# Minibinder replacements against a Mesorhizobium DUF3616 protein

The target is a DUF3616 domain-containing protein from an unclassified Mesorhizobium.

Target sequence: MSFLDLGSLAICDLSQNGTDIFIIAGLVGDAMGPFRLYRWKPDVTPLIQHPEKLYDWPTGSEKPEGLCFLERNGKPGHLIVYDRPDESRIEGSAYAADWMATD

Starting binder sequence: GRPFFRRRRRLVNSPNGRLTYRPIVLLTLNPDDTISITDEDGVTDIIPISSPDFQGANFRFVRDDDGNLYLERVTDEDGRTTVRRILINQPLPQ

Here is the predicted structure of the unmutated complex.
């Protein structure tokens, strides 16, 4: 059994790519922050694990809600999708998501 | 999609101080229940809405009867199942 140190945030979503686990951490419910992106390389030994913080979303800006694996052009990566997106993410019938290379 | 990609570009900082360029991709739901994913260079991947490649721990893309695309989050904590849908996309007006 392992515990993750996410700076007192809860897991909102997670996605796996190989041995790495990517985590959107935040407050539960409708809170608009703080939200962080972590990368966790699971370790078999310590009871408490300390994932690497990759990004802090600006407070009150957007609510990241979805994280899923998506390979593009032969490169592994992750799609990040937002709840109640800023109008600038709505482009006609299309939605502007973020994509993050995981390598 | 050239102008709106420029409008939404941003950097992702790492804890080691290194800036990471993170491209924006456009998601469009097609009538055949596939999703077109288009990058800044105009390269488009087409993936079925039900593809295992859209594997988050607790989410999937869902199309409703009106043609709206949702991200559906399903969580199961201590026997309680919670389902919420986040509107991603609406079809173009007819």

Every structure and every change in binding described here is predicted, not measured.

## Trial 1

The starting binder is the first template. It receives lysine in place of Val25, leucine in place of Ile88 and glutamate in place of Gln90. Val25 lies against the target's Arg72, Ala97 and Trp99, pairing backbones with Ala97. Ile88 touches the target's Val81 and Tyr95, and Gln90 grazes its Ser93.

The binder bearing these replacements is predicted to underperform the template by a wide margin. It has no reliable bound arrangement. A charge beside the target's Arg72 may disrupt the strand pairing, but the three effects cannot be separated.

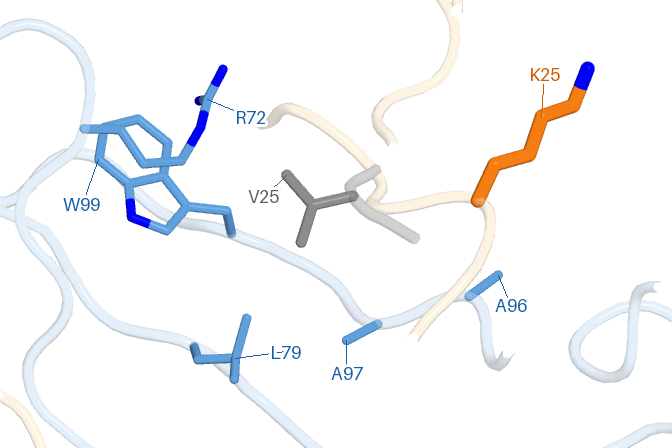
Lysine in place of Val25, overlaid on the earlier pose near the target's Arg72, Ala97 and Trp99, with the old side chain gray, the new one orange and target residues blue. Here and below, any dashes link polar atoms that lie close in one sampled model; the text goes by what most predictions agree on, which may be fewer bonds.

## Trial 2

The binder takes histidine in place of Pro15, tyrosine in place of Val25 and methionine in place of Gln55. Unlike the closely engaged Val25, Pro15 only brushes the target's Glu52 and Lys53, and Gln55 its Ser15, Cys68 and Phe69.

With these replacements, modelled binding drops. Again the complex cannot be placed with confidence. Both variants so far remove Val25, suggesting that its site suits a small nonpolar side chain.

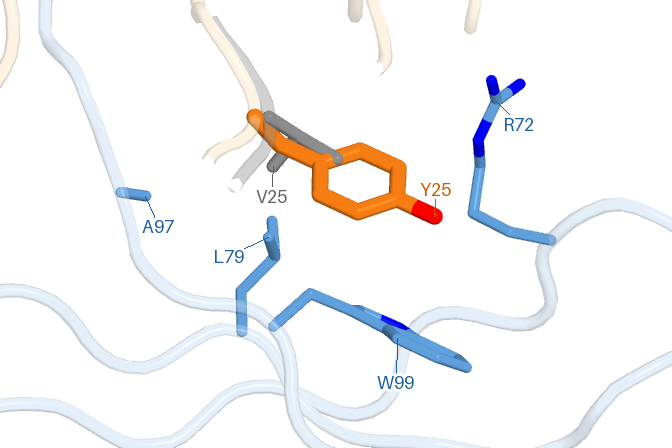
Tyrosine in place of Val25, near the target's Arg72, Leu79, Ala97 and Trp99.

## Trial 3

This trial puts tyrosine in place of Phe4 and glutamate in place of both Pro15 and Ile24. Phe4 has no steady partner, Pro15 is peripheral, and Ile24 rests on the target's Ala96.

The predicted effect on binding is negligible, so the template stays. Glu15 forms a salt bridge with the target's Lys53, Glu24 only skims the surface, and Tyr4 remains free. The new ion pair may offset the lost nonpolar contact.

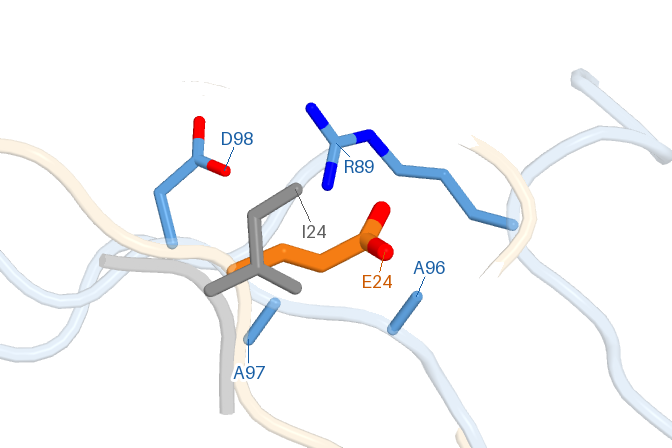
Glutamate in place of Ile24, near the target's Arg89, Ala96 and Asp98.

## Trial 4

The sole replacement is tyrosine in place of Phe59, whose ring extends from the binder's fourth strand over the target's Gly66, Leu67 and Cys68.

In predicted binding, the advantage goes to the template. Tyr59 hydrogen-bonds to the target's Asp13 but leaves Cys68, and the binder's Arg73 loses its bond to the backbone of target Glu65. Accommodating the hydroxyl seems to cost more than its hydrogen bond returns.

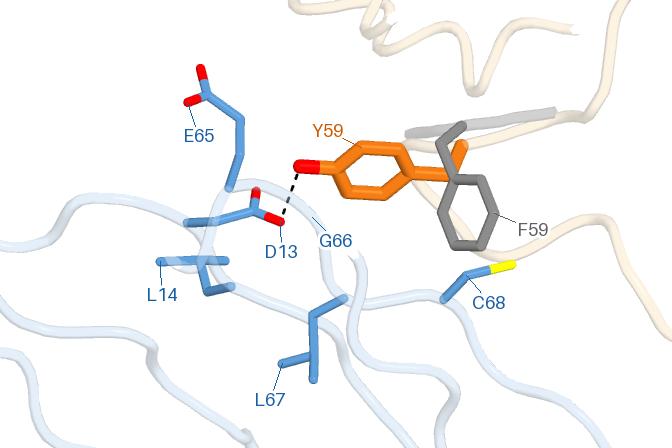
Tyrosine in place of Phe59, with the old binder overlaid on the new pose, near the target's Asp13, Gly66 and Cys68.

## Trial 5

Two binder loop positions change: phenylalanine in place of Leu11, which has no lasting target contact, and isoleucine in place of the lightly engaged Pro15.

Compared with the template, the variant's computed binding is judged equivalent, and it is not kept. Phe11 stays unengaged, while Ile15 leans on the target's Lys53. As in trial 3, reaching that lysine brings no evident benefit.

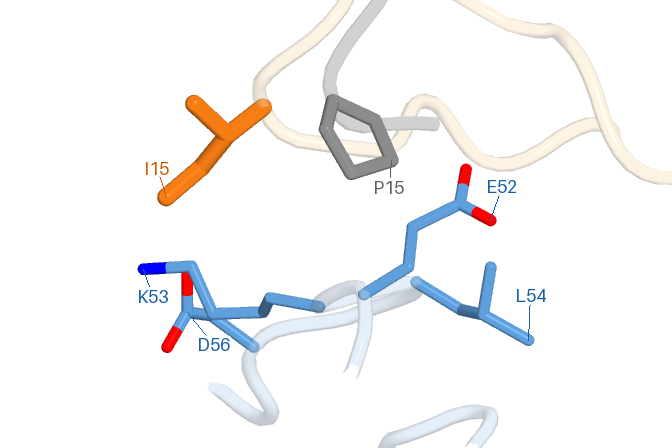
Isoleucine in place of Pro15, near the target's Glu52 and Lys53.

## Trial 6

Leucine in place of Ile88 is now tried alone. The isoleucine, on the binder's sixth strand, touches the target's Val81 and Tyr95.

Set against the template, this variant shows superior predicted binding and becomes the new template. Leu88 retains the target's Tyr95, and the binder's Ser14 reaches target Leu54. The contacts do not clearly explain the gain, though moving the side-chain branch away from the backbone may ease the fit. Trial 1's loss therefore probably comes from its other replacements.

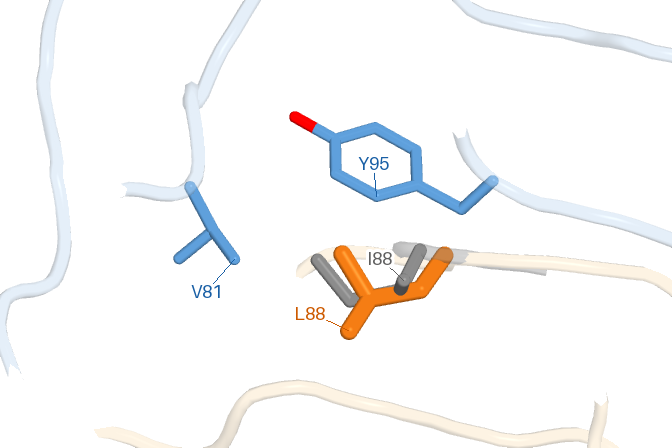
Leucine in place of Ile88, near the target's Val81 and Tyr95.

## Trial 7

The binder receives lysine in place of Arg6 and glutamate in place of both Arg22 and Asp39. Arg6 is unengaged, Arg22 lies along the target's Met100, and Asp39 pairs with its Arg72.

The binder bearing this set underperforms the template in the prediction. Its pose shifts, and Glu22 merely brushes the target's Trp99, although Glu39 keeps the salt bridge. Charge reversal at position 22 is a plausible cause, since the target's acidic Asp98 is nearby.

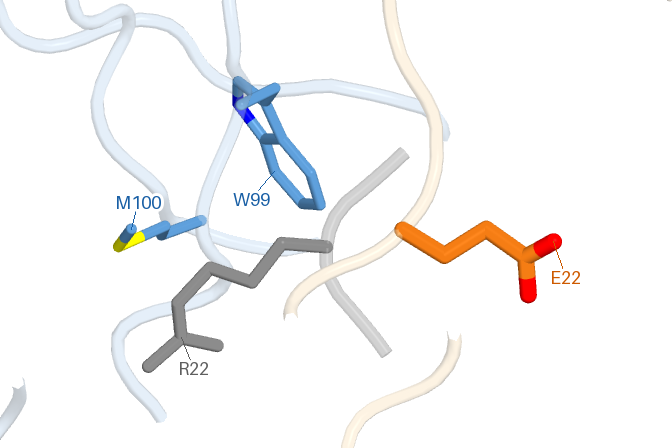
Glutamate in place of Arg22, near the target's Trp99 and Met100.

## Trial 8

Here leucine goes in place of Phe59, the binder's ring spanning target residues Gly66 to Cys68.

With leucine, binding falls according to the model. Leu59 reaches only the target's Gly66. Like tyrosine, it gives up Cys68, so reach across this strand may matter more than hydrophobicity alone.

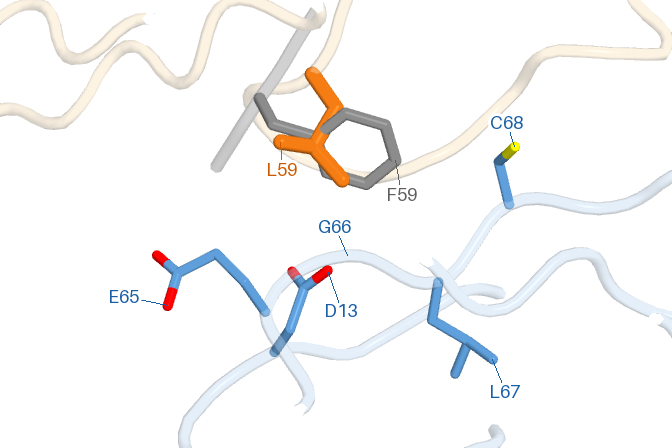
Leucine in place of Phe59, near the target's Gly66, Leu67 and Cys68.

## Trial 9

This trial puts arginine in place of Leu27 and asparagine in place of Asp45. Leu27 nestles among the target's Leu79, Tyr95 and Ala97 and pairs backbones with Tyr95. Asp45 forms a salt bridge with the target's Arg72.

The pair is predicted to be strongly unfavorable, and no trustworthy complex emerges. Burying arginine in a nonpolar patch is the likeliest problem, though neutralizing Asp45 may contribute.

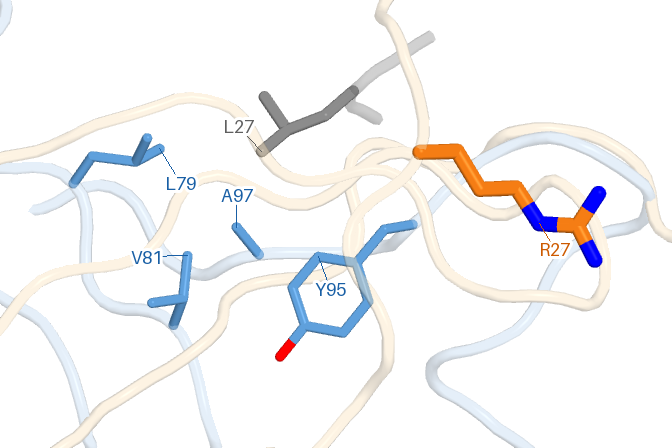
Arginine in place of Leu27, overlaid on the earlier pose near the target's Leu79, Tyr95 and Ala97.

## Trial 10

Leucine goes in place of both Arg8 and Pro23 in the binder. Arg8 sits near the target's like-charged Arg89, and Pro23 shares a backbone hydrogen bond with its Trp99.

Predicted binding ties with that of the template, which is retained. Leu8 has no steady contact, while Leu23 keeps the hydrogen bond and settles against the tryptophan. The binder's Tyr21 also reaches target Trp99 and Ala101, but extra contacts here apparently add little.

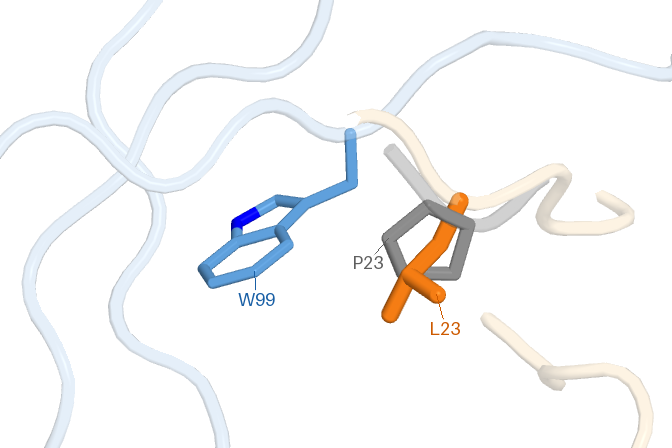
Leucine in place of Pro23, beside the target's Trp99.

## Trial 11

The binder takes methionine in place of both Arg2 and Arg73, and leucine in place of Asn58. Arg2 is free, and Asn58 grazes the target's Cys12 and Asp13. Arg73 forms a salt bridge with the target's Glu65 and hydrogen-bonds to its backbone at Cys12 and Glu65.

Against the template, computed binding is judged far worse. No dependable pose remains. Losing Arg73 probably matters most, because methionine supplies neither its charge nor its hydrogen-bond donors.

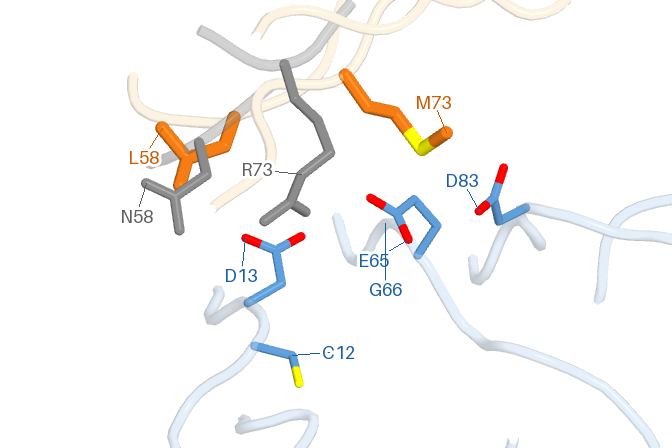
Methionine in place of Arg73 and leucine in place of Asn58, overlaid on the earlier pose near the target's Cys12, Asp13 and Glu65.

## Trial 12

The replacements are isoleucine in place of Leu26, which touches the target's Ala96, and glutamate in place of Leu71, which touches its Glu65.

Set beside the template, the variant has inferior predicted binding. Ile26 keeps the same partner, and Glu71 lies against the target's Val81. A carboxylate on that nonpolar residue, close to the target's acidic Glu65, is the more likely liability.

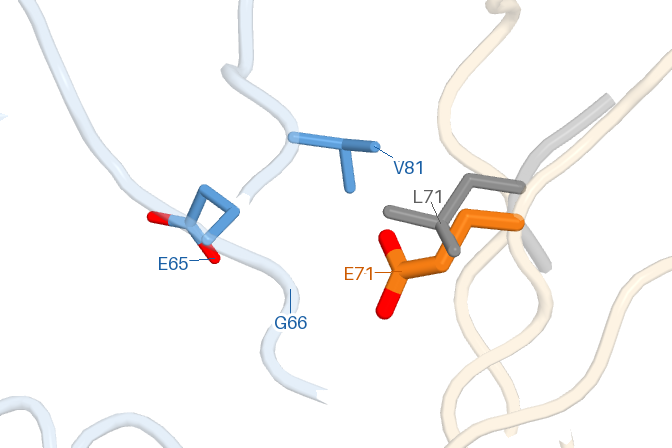
Glutamate in place of Leu71, near the target's Glu65, Gly66 and Val81.

## Trial 13

Next come glutamate in place of Asp39, the partner of the target's Arg72, and phenylalanine in place of Leu88, which contacts its Tyr95.

The binder bearing both is expected to underperform the template. Each new residue keeps its predecessor's partner, but the binder's Val25, Leu27 and Asn89 lose contact with the target's Arg72, Tyr95 and Ser93, respectively. The larger side chains may crowd their neighbors away.

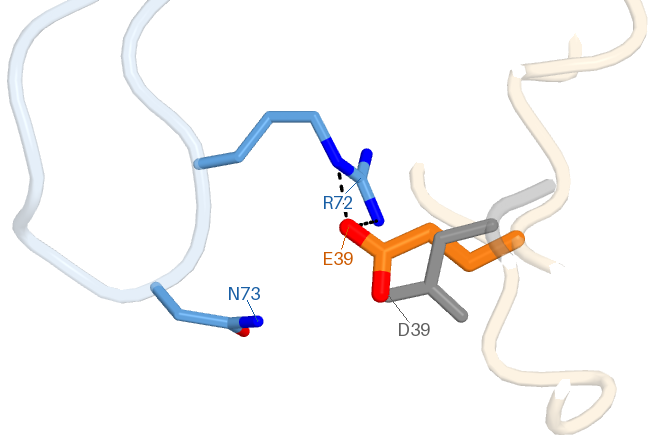
Glutamate in place of Asp39, near the target's Arg72 and Asn73.

## Trial 14

The binder receives valine in place of Leu19, an unengaged loop residue, and serine in place of Asn89, which touches the target's Ser93 and Ala94 and bonds to the Ser93 backbone.

With this pair, modelled binding rises, and the variant becomes the template. Val19 pairs backbones with the target's Leu54 and fits against Leu54, Tyr55 and Met100. Ser89 preserves the asparagine's hydrogen bond. Valine favors extended backbones and may help the loop dock, although neither replacement is tested alone.

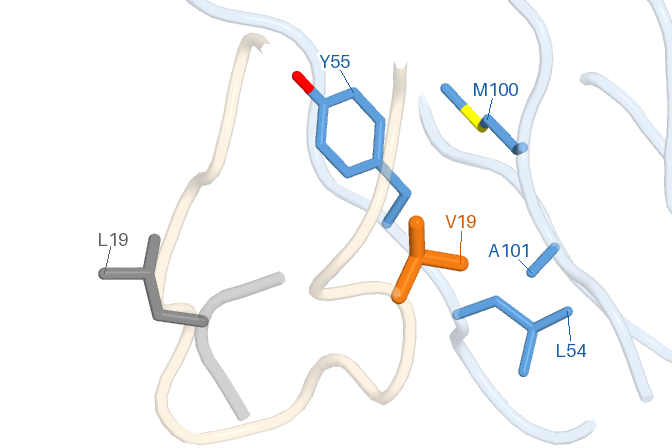
Valine in place of Leu19, with the old binder overlaid on the new pose, near the target's Leu54, Tyr55 and Met100.

## Trial 15

This trial puts glutamine in place of Asp53, which rests on the target's Phe69, and tyrosine in place of Leu71, now against its Val81.

No appreciable effect on binding is predicted, and the template stands. Gln53 touches the target's Leu70 and bonds to its Glu71 backbone. Tyr71 contacts the target's Gly66 and Val81 and hydrogen-bonds to Asp13. Binder position 71 seems to tolerate uncharged bulk.

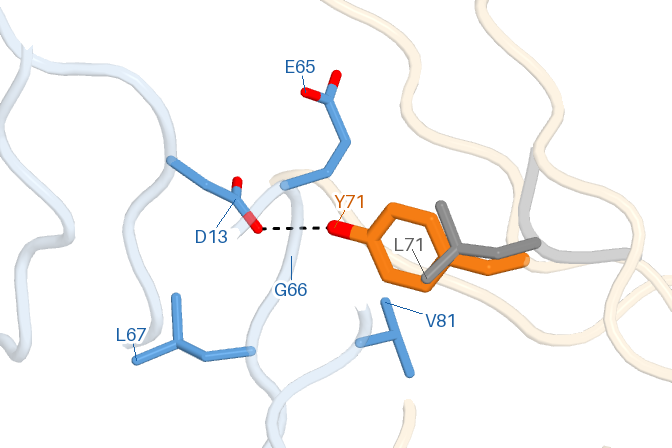
Tyrosine in place of Leu71, near the target's Asp13, Gly66 and Val81.

## Trial 16

The binder takes tyrosine in place of Ile86, aspartate in place of Ser89 and isoleucine in place of Leu92. Ile86 lies against the target's Glu65 and Asp83, Ser89 engages its Ser93 and Ala94, and Leu92 covers its Gly92 and Ser93.

The predicted advantage goes heavily to the template. Tyr86 makes only glancing contact, and Asp89 and Ile92 disengage. The sixth strand appears to loosen, perhaps through added bulk, added charge or both.

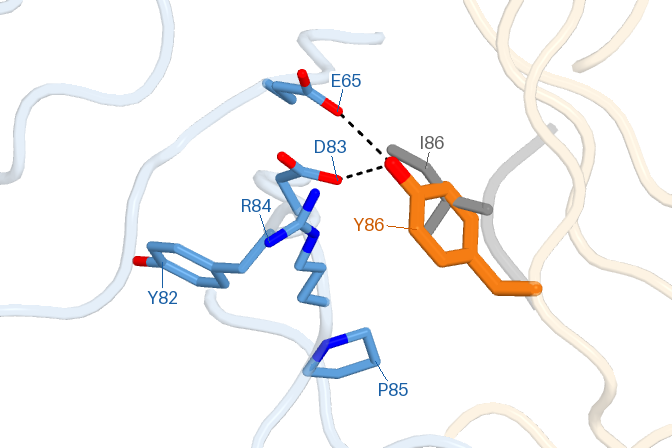
Tyrosine in place of Ile86, near the target's Glu65, Tyr82 and Asp83.

## Trial 17

Valine goes in place of Leu26, beside the target's Ala96, and glutamine in place of Ile86, beside its Glu65 and Asp83.

The variant's computed binding is judged worse than the template's. Val26 scarcely reaches the target. Gln86 bonds to the backbone of target Tyr82 and touches Asp83 and Pro85, while the binder's Leu88 loses the contact it has with target Val81 in the current template. Lost packing may outweigh the new hydrogen bond.

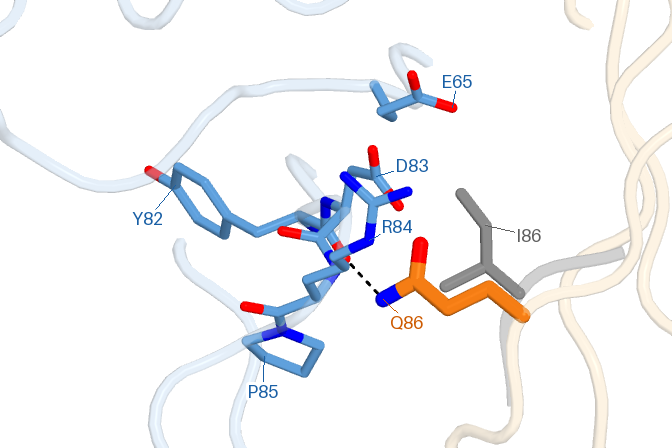
Glutamine in place of Ile86, near the target's Tyr82, Asp83 and Pro85.

## Trial 18

The replacements are glutamine in place of Asp53, lysine in place of Phe59 and arginine in place of Gln90. Asp53 touches the target's Phe69, Phe59 spans its Gly66 to Cys68, and Gln90 skims its Ser93.

Set against the template, the variant is superior in predicted binding and takes over. Gln53 keeps the same partner. Lys59 retains the target's Cys68, forms a salt bridge with Asp13 and bonds to the backbones of Leu14 and Leu67. Arg90 pairs with the target's Glu87, and the binder's Arg73 gains a bridge to target Asp13. Added positive charge plausibly suits these acidic sites, though no single replacement can claim the gain.

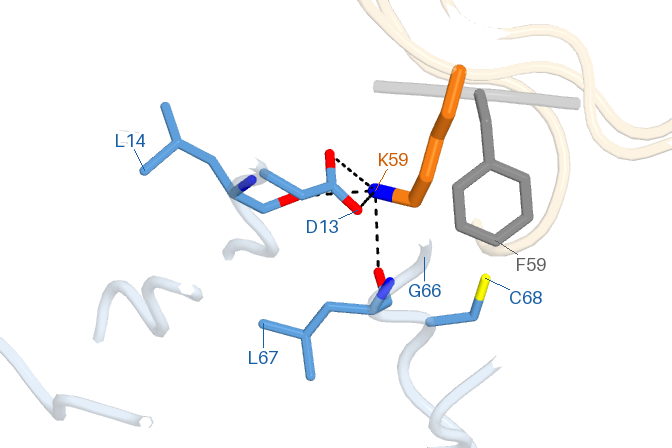
Lysine in place of Phe59, near the target's Asp13, Leu14, Leu67 and Cys68.

## Trial 19

Valine goes in place of Phe54, a binder loop residue lying against the target's Cys68 and Leu79.

The binder bearing valine is predicted to underperform the template. Val54 only grazes the target's Cys68 and is probably too short to cover this nonpolar patch.

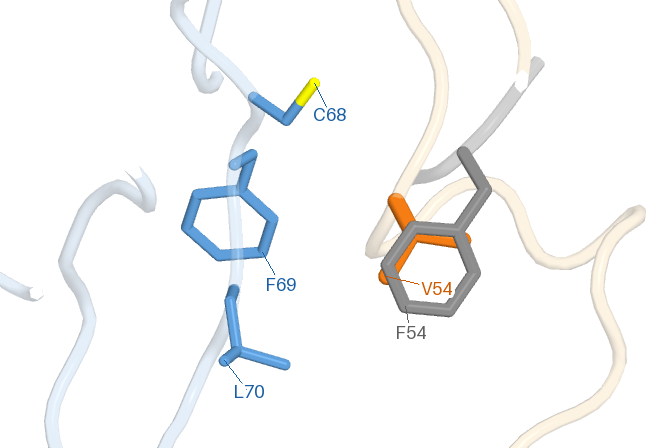
Valine in place of Phe54, with the old binder overlaid on the new pose, near the target's Cys68, Phe69 and Leu70.

## The resulting design

The best design comes from trial 18 and is predicted to bind far better than the start. It carries Leu88 from trial 6, Val19 and Ser89 from trial 14, and Gln53, Lys59 and Arg90 from trial 18.

Final binder sequence: GRPFFRRRRRLVNSPNGRVTYRPIVLLTLNPDDTISITDEDGVTDIIPISSPQFQGANKRFVRDDDGNLYLERVTDEDGRTTVRRILLSRPLPQ

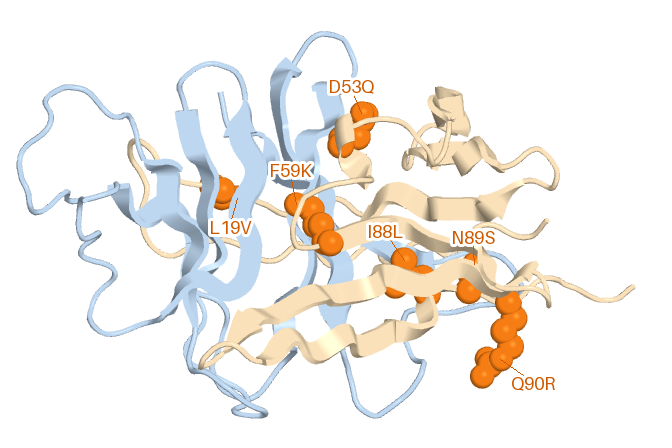
The whole final complex, with the target pale blue, the binder pale orange and side chains that differ from the start as orange spheres.

## What this target wants

The predictions favor a binder that pairs its backbone with the target's Tyr95, Ala97 and Trp99, supported by a compact nonpolar residue at binder position 25 and leucines at 26 and 27. They also favor a large hydrophobic side chain at 54, isoleucine at 86 and leucine at 88. Valine at 19, introduced together with serine at 89, extends the backbone pairing to the target's Leu54.

Around this core, the predictions favor complementary charge. The binder's Lys59 and Arg73 serve the target's Asp13 and Glu65 and nearby backbone. Its Arg22, Arg84 and Arg90 meet the target's Asp98, Asp83 and Glu87, respectively, while its Asp39 meets the target's Arg72.

The predictions disfavor shrinking binder position 54 and putting tyrosine or leucine at 59. Less certainly, because these replacements come in groups, they disfavor charge at 25 or 27, aromatic bulk at 25, 86 or 88, acids at 22, 71 or 89, and removal of Arg73. A new hydrogen bond or salt bridge appears most useful when the packing around it survives.